Changing a nanobody against a YlbF family regulator

The starting design is a nanobody that sits across a helical surface of its target, a YlbF family regulator from a Tissierellia bacterium. The structures, and the effect of every change, come from computation rather than measurement.

Target: MSNPYDKARELARSIKESDAYQKFMEQKKLIDEDPETKTMLSDFQKRQYELQLKQMNEEELSEEDSKKLQELFQILSLNNKASDYLAAEYQFGLMMQEISKTLSDIIDE

Starting nanobody: QVQLVESGGGLVQAGGSLRLSCAASGIISPFVAMAWYRQDPGKQRALVARIYNSGSTDYDDSVKGRFTISRDNAKNTVHLQMNSLKPEDTAVYYCNAVDYPFQREYWGQGTQVTVSS

Computed backbone of the complex, before any changes:
């Protein structure tokens, strides 16, 4: 096999045909049609990202910020649309993490 | 500090049933997913079943129709009902949970399931 660019396009096609991808895109569309739920999810994801940046910069995480993130996730978990979206996003992320690891492992070998 | 404690493993004859349970302690927010994995000697852990906080489930093909994963959100407990057990189901079973807000994974110590012919 000597043409990795063609194989990369085949991989992308396979990802798009997967149940995980199709379920995630389906849930993303449903969220896009619900502005209130989309706003709550966006706020949660922004706060999650900000906390992740603090951890990467070795900054102290406040108990208040951590509690806010946990409380918001608990509220989202009671919302069926938000719960379905988060589950689909997580499931798709697991597939992408495995694919990414397969590609990165060639550097470690 | 989050701890996952498995129970319900043991020795059973082929065709029999077991119910695995996993209780989580030290948790404030719900997990996005809880799962059961199995490990055969010398192999990596493999997914058996997963349940998401939405109630959606994933099963390995080899256990579909025989195993049922369920979740008691009030007690932060996950169960695996294992029916029609086969000798090839013999393995150490591990409980897994994901604290999605902080993107942290937790594992139990494992419980042995042995299915005799």
């Amino acid at each position: 096999m000597s043409n990795p660019y063609d194989k990369a396009r085949e991989l992308a096609r396979s990802i798009k045909e997967s149940d995980a991808y199709q379920k995630f895109m389906e849930q993303k569309k449903l969220i896009d049609e619900d502005p209130e739920t989309k706003t709550m999810l966006s706020d949660f994801q922004k706060r999650q990202y900000e906390l992740q940046l603090k951890q990467m910069n070795e900054e102290e995480l406040s108990e208040e910020d951590s509690k806010k993130l946990q409380e918001l996730f608990q509220i989202l978990s009671l919302n069926n649309k938000a719960s379905d979206y988060l589950a689909a996003e997580y499931q798709f992320g697991l597939m992408m993490q495995e694919i990414s690891k397969t590609l990165s492992d060639i550097i470690d070998e | 500090q989050v701890q996952l404690v498995e129970s319900g493993g043991g020795l059973v004859q082929a065709g029999g049933s077991l119910r695995l349970s996993c209780a989580a302690s030290g948790i404030i927010s719900p997990f996005v997913a809880m799962a059961w994995y199995r490990q055969d000697p010398g192999k990596q852990r493999a997914l058996v079943a997963r349940i998401y906080n939405s109630g959606s489930t994933d099963y390995d093909d080899s256990v579909k129709g025989r195993f049922t994963i369920s979740r008691d959100n009030a007690k932060n407990t996950v169960h695996l009902q294992m029916n029609s057990l086969k000798p090839e189901d013999t393995a150490v079973y591990y409980c897994n949970a994901v604290d999605y807000p902080f993107q942290r994974e937790y594992w139990g110590q494992g419980t042995q399931v042995t299915v005799s012919s």

Numbering runs sequentially along each chain, with no antibody scheme. The binder's CDR3 lays Y100, P101 and F102 over a largely hydrophobic patch that includes target F44, L69 and F73. CDR1 meets target Q70, F73, Q74 and Y90, while CDR2 covers the target helix from D84 to L94. Each round is made from, and compared with, the best design so far, which we call the reference.

Round 1. Variant Y52K with N53P, both in CDR2, is predicted to be a severely compromised binder. Binder Y52 lies against target A87, Y90 and Q91, with N53 just grazing the surface nearby, and the variant finds no convincing pose. Lysine puts a charge on an uncharged patch and proline restricts the loop backbone, so either could be responsible.

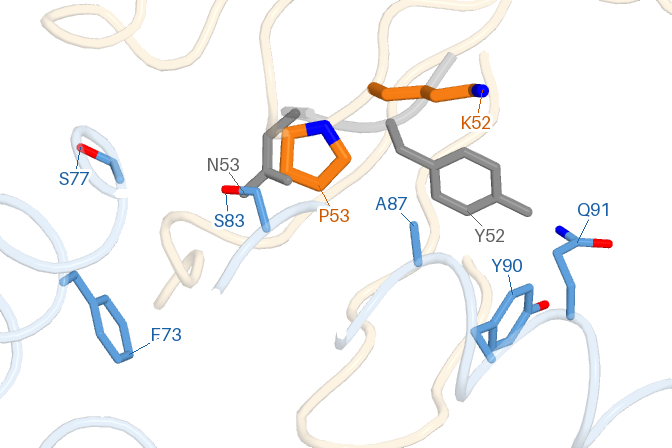
Y52K and N53P near target F73, A87, Y90 and Q91, with old side chains gray, new ones orange and target residues blue. The close-ups each come from a single predicted structure, whose polar contacts are dashed; a bond that most other predictions lack is treated as absent in the text.

Round 2. In silico, the CDR3 changes Y100H, P101H and Q103Y should sharply lower affinity. Binder Y100 packs against target F44, F73 and Y90 and hydrogen-bonds to E89, P101 covers target F44, L69 and F73, and Q103 is peripheral. No reliable complex emerges, plausibly because the more polar histidines suit this oily patch poorly.

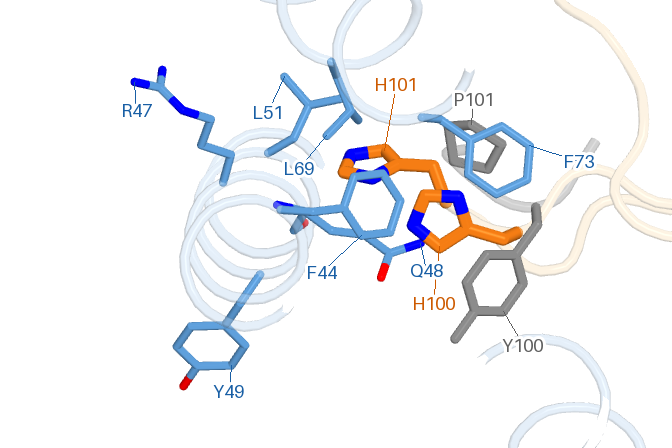
Y100H and P101H laid onto the earlier pose, near target F44, Q48, L69 and F73.

Round 3. The sequence containing P101M alone is predicted to bind far more loosely. Methionine is hydrophobic too, yet it cannot be placed with confidence against target F44, L69 and F73. Proline probably contributes shape, holding the CDR3 turn so that its backbone hydrogen-bonds to target Q48.

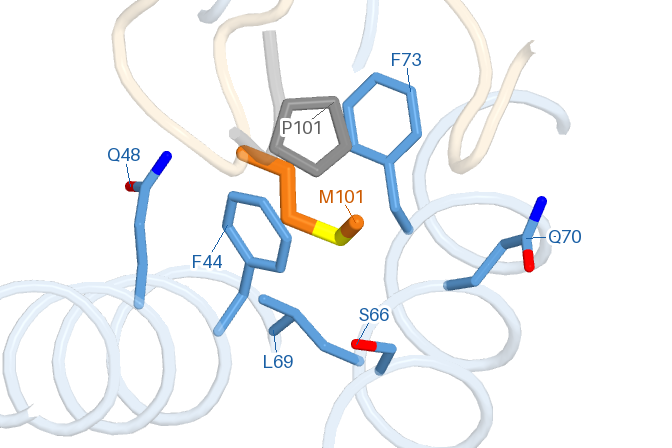
P101M beside target F44, Q48, L69 and F73.

Round 4. Together, R50S and N53Y are expected to leave the binder holding the target much less tightly, and no trustworthy pose appears. Serine is likely too short to reach target L94 as binder R50 does. Tyrosine may also be too bulky where N53 skims target F73, S77, S83 and A87, though we cannot separate the two effects.

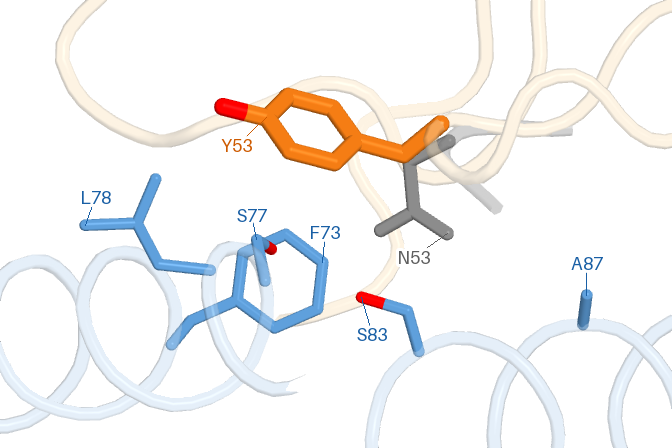
N53Y laid onto the earlier pose, near target F73, S77, S83 and A87.

Round 5. For mutant D58R, Y100D and F102W, predicted binding is diminished. The nanobody docks differently: its R58 lies against target E59, where D58 hydrogen-bonded to target Q91, and its D100 only brushes target Y49. Binder W102 makes no steady contact, whereas F102 covered target L51, S66, L69 and Q70. Disturbing both CDR3 aromatics may remove what holds the original orientation.

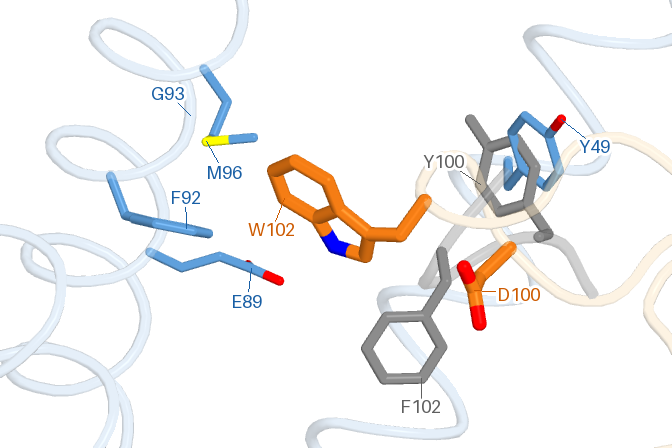
Y100D and F102W, with the old binder laid onto the new pose, near target Y49, E89, F92 and M96.

Round 6. Variant V32I, Q103F and R104K behaves in the model as an improved binder and becomes the reference. In CDR1, I32 keeps valine's contact with target Y90 and extends to L86 and A87. Binder F103 also reaches target Y90, K104 stays off the interface like the arginine before it, and Y52 trades target A87 for L94. Fuller hydrophobic packing around target Y90 is a reasonable explanation, though no change is tested alone.

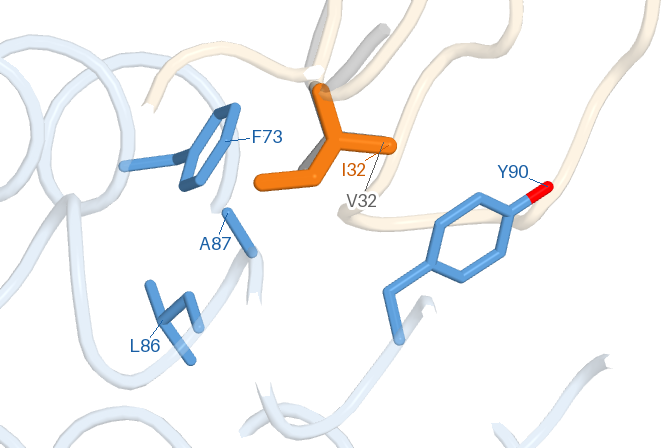
V32I among target F73, L86, A87 and Y90.

Round 7. By computation, S29T, S56Y and D99A should greatly reduce affinity. In CDR1, T29 meets target S66 and L69 where serine met Q70, and neighbouring P30 loses target Q74. Binder Y56 remains peripheral, and A99 gives up aspartate's faint contact with target Q70. CDR1 seems to slip along the helix, but new contacts form too, and the pattern does not explain so large a drop.

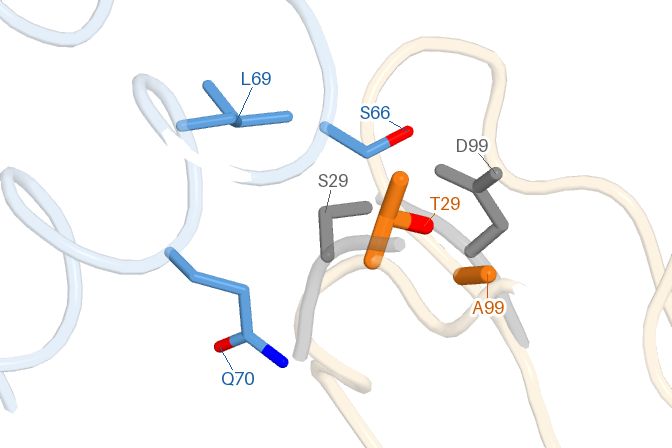
S29T and D99A, with the old binder laid onto the new pose, near target S66, L69 and Q70.

Round 8. The sequence carrying only Y52R is modelled as binding much more loosely. The tyrosine's packing against target Y90, Q91 and L94 gives way to no dependable pose at all. Together with the lysine in round 1, this suggests that a long, positive side chain fits this uncharged surface badly.

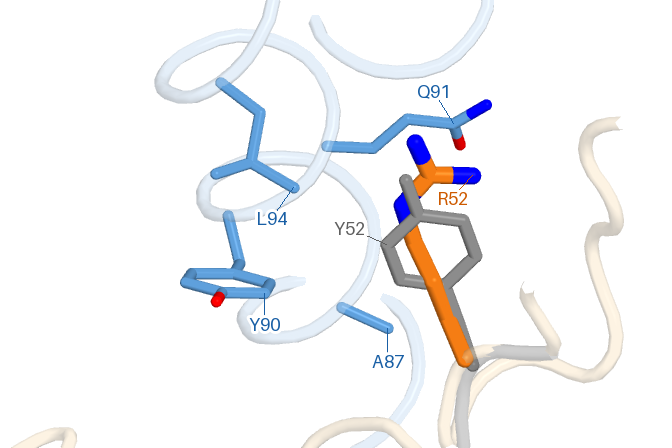
Y52R laid onto the earlier pose, near target A87, Y90, Q91 and L94.

Round 9. According to the prediction, P30Q, I32Q and F103D leave the nanobody binding far less tightly, without a credible docking. In the reference, P30 rests on target F73, Q74 and S77, I32 on target L86, A87 and Y90, and F103 on target Y90. All three become polar or charged, which probably strips the cover from the target's exposed hydrophobic side chains.

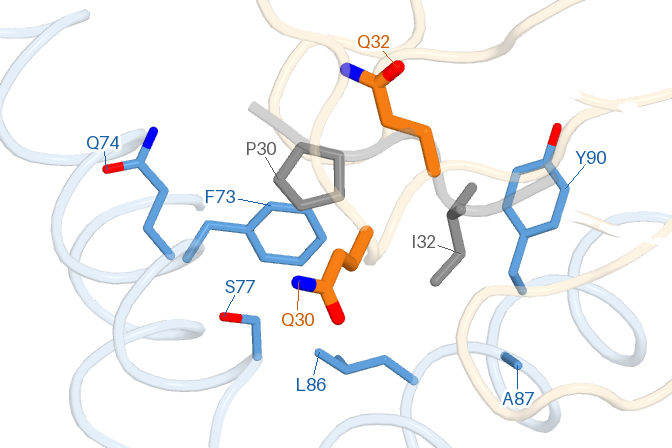
I32Q and P30Q near target F73, Q74, L86 and Y90.

Round 10. With I28F and S56D, computed binding is greatly diminished, and the model cannot settle on a complex. Binder I28 leans on target Q70, while S56 only approaches target K23 and Q91. A ring might crowd CDR1, or the new charge might disturb CDR2, but such modest contacts leave the cause open.

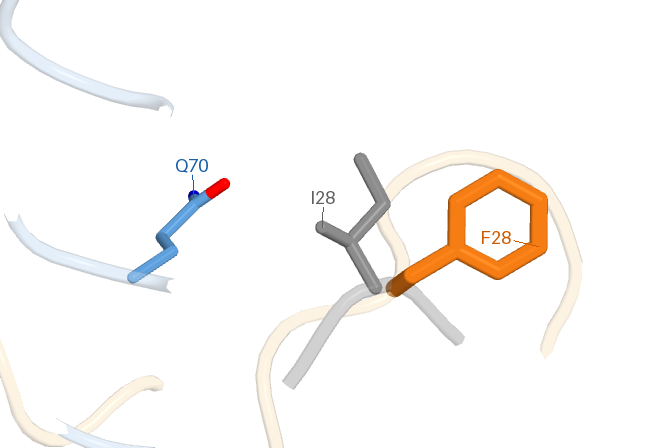
I28F beside target Q70.

Round 11. Variant P30S with F102P is predicted to be a badly compromised binder, with no well-defined pose. Serine removes the ring that sits on target F73, and proline cannot span target L61, S66, L69 and Q70 as binder F102 does. A second proline straight after P101 may also distort CDR3.

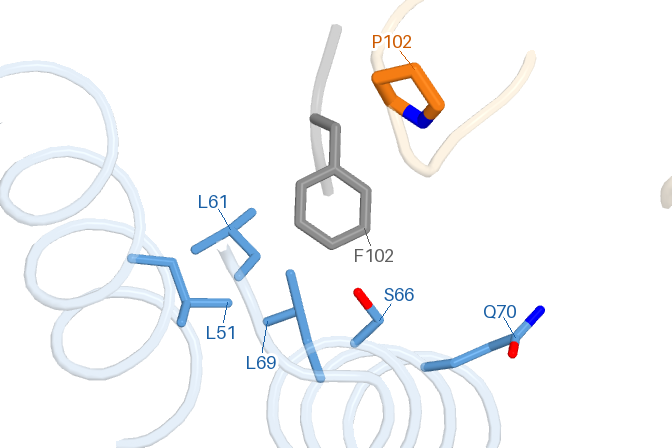
F102P near target L61, S66, L69 and Q70.

Round 12. In silico, V98I with F102P should lower affinity steeply, and again the placement is uncertain. The binder loses F102's packing around target L69 and adds bulk where V98, in CDR3, meets target Y90. Sharing F102P with round 11 casts suspicion on that change without isolating it.

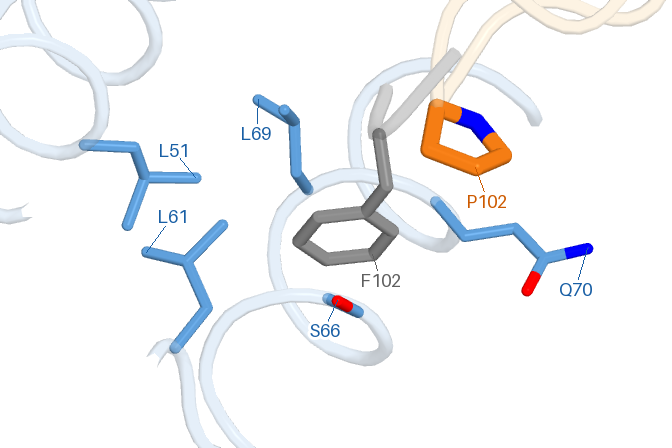
F102P beside target L51, L61, L69 and Q70.

Round 13. The sequence containing Y52T and V98D is expected to bind far more loosely. Binder T52 only skims target A87, Y90 and Q91, and binder D58 loses its hydrogen bond to Q91. The new D98 still contacts target Y90 and gains a hydrogen bond to it, but that may not repay the cost of partly burying a charge.

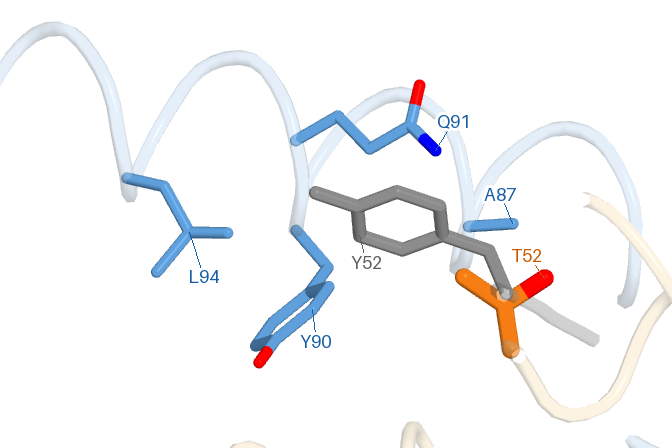
Y52T near target A87, Y90, Q91 and L94.

Round 14. In the model, V98T and Y100H leave the binder attached less tightly. Binder T98 keeps its contact with target Y90 and adds a hydrogen bond. H100 holds on to target F44 and F73 but loses the tyrosine's packing on L86 and Y90 and its hydrogen bonds with Q48 and E89. The smaller ring probably underfills the site, although threonine may share the blame.

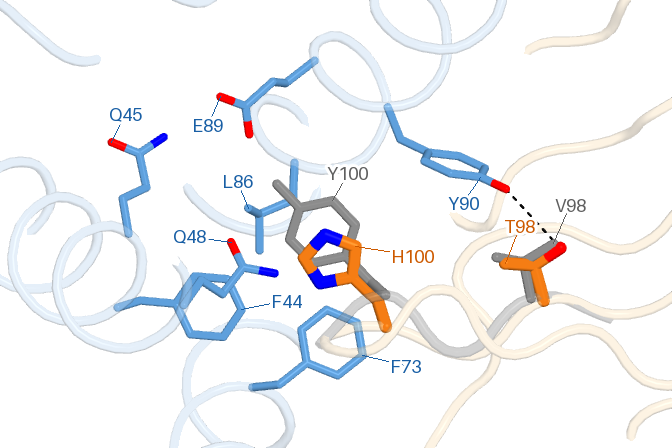
Y100H and V98T among target F44, Q48, F73, E89 and Y90.

Round 15. For mutant Y52L, S54G and P101E, predicted binding falls a long way. Binder L52 still packs on the target helix around Y90, but G54 hardly reaches target D84, where serine rested. E101 hydrogen-bonds to target S66 and keeps L69, while losing F73 and the backbone bond to Q48. Given round 3, the missing proline is a likely contributor.

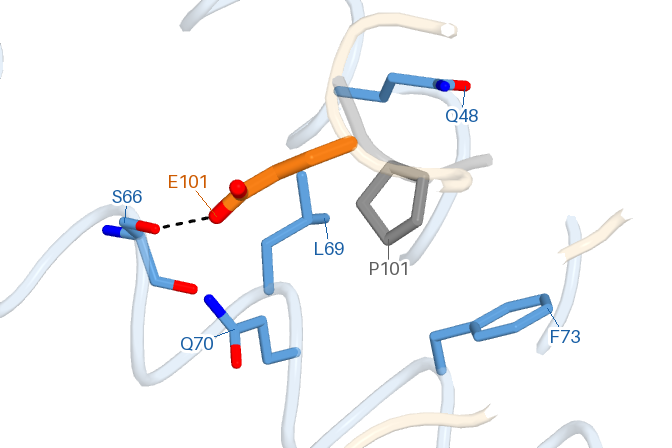
P101E near target Q48, S66, L69 and F73.

Round 16. Variant V98L with Y100W is computed to be a heavily compromised binder, lacking any persuasive pose. Both changes enlarge side chains that pack on target Y90, and tryptophan also lacks the hydroxyl that binder Y100 can offer target E89. Both are hydrophobic, so overcrowding seems the likelier problem.

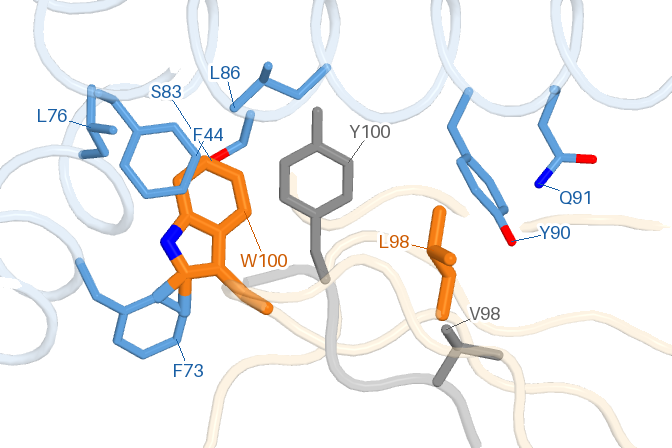
Y100W and V98L near target F44, F73, L86 and Y90.

Round 17. Computationally, P30L, S54E and V98H should lower affinity. Binder E54 forms a salt bridge with target K23, and H98 adds a hydrogen bond to its packing on target Y90. However, L30 retains target F73 without proline's contacts to Q74 and S77, and binder I28, I32 and Y52 each lose some packing. The polar gains apparently do not make up for the poorer fit.

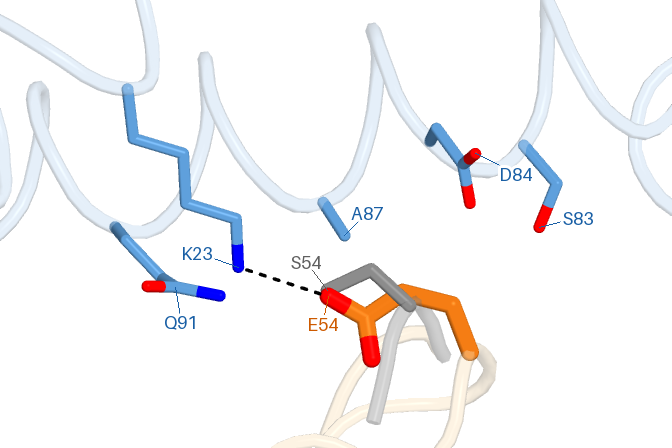
S54E near target K23, D84 and A87.

Round 18. The sequence containing V98A alone is predicted to bind more tightly and becomes the reference. Alanine still touches target Y90, binder P101 regains target F44, and binder F103 leaves Y90. A smaller side chain may let CDR3 settle more closely. That fits the declines with larger or polar residues here, although all of those came with other changes.

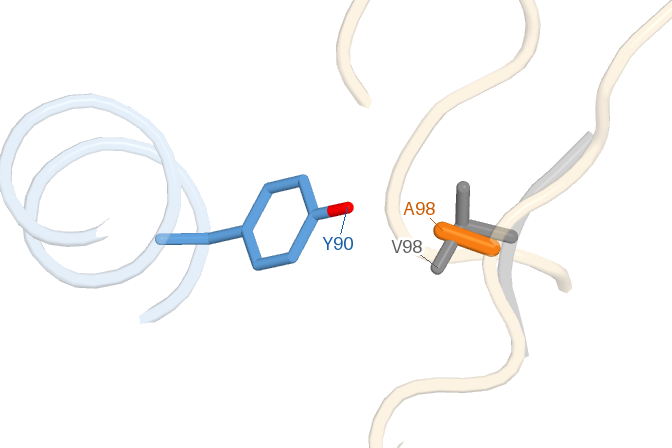
V98A against target Y90.

Round 19. Y52T with F103K is expected to leave the binder gripping the target more tightly, and both changes are kept. Binder T52 packs on target A87 and Q91, giving up Y90 and L94, while K103 only grazes target Q48 and Q52, where phenylalanine had come to rest. In CDR1, I28 gains a backbone hydrogen bond to target Q70 and S29 reaches F73, although some contacts elsewhere lapse, including binder D58's bond to target Q91. Less bulk may let CDR1 seat better. Y52T also appeared in round 13, so its effect may depend on its partners, or the gain may come from K103.

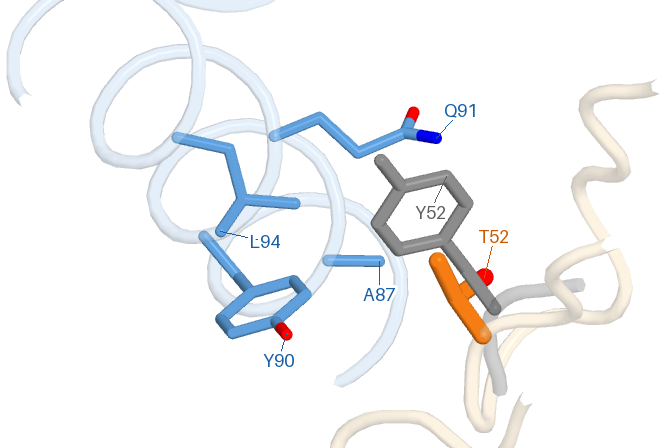
Y52T beside target A87, Y90, Q91 and L94.

The best design overall is the one from round 19, carrying V32I, Y52T, V98A, Q103K and R104K. It has a confidently modelled interface and is predicted to bind far better than the start.

Final nanobody: QVQLVESGGGLVQAGGSLRLSCAASGIISPFIAMAWYRQDPGKQRALVARITNSGSTDYDDSVKGRFTISRDNAKNTVHLQMNSLKPEDTAVYYCNAADYPFKKEYWGQGTQVTVSS

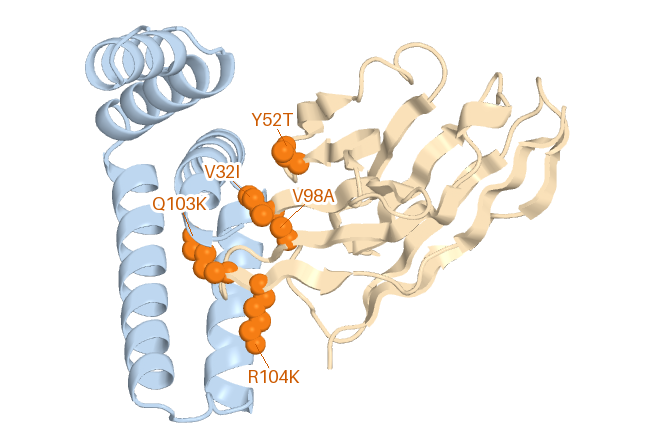
The final complex, target pale blue and binder pale orange, with side chains that differ from the start as orange spheres.

For this target, the predictions favor a close, mostly hydrophobic fit led by CDR3. Keep binder Y100 as an aromatic against target F44, F73 and L86, P101 as the rigid turn whose backbone bonds to target Q48, and F102 over target L61 and L69. The case for P101 is the most direct, since it was changed alone. In CDR1, the favored arrangement has P30 on target F73 and the I28 backbone bonded to target Q70 and Q74.

Around target Y90, the predictions favor a medium aliphatic such as isoleucine at binder position 32 and a small one, alanine, at 98. In CDR2, position 52 accepts uncharged tyrosine or, in the final setting, threonine, flanked by R50 on target L94 and S54 on target D84. Position 103 ends up at the rim and accommodates lysine. The things to avoid are long positive side chains at 52, bulk or charge at 98, and replacement of the prolines or CDR3 aromatics, even when the new residue offers a hydrogen bond.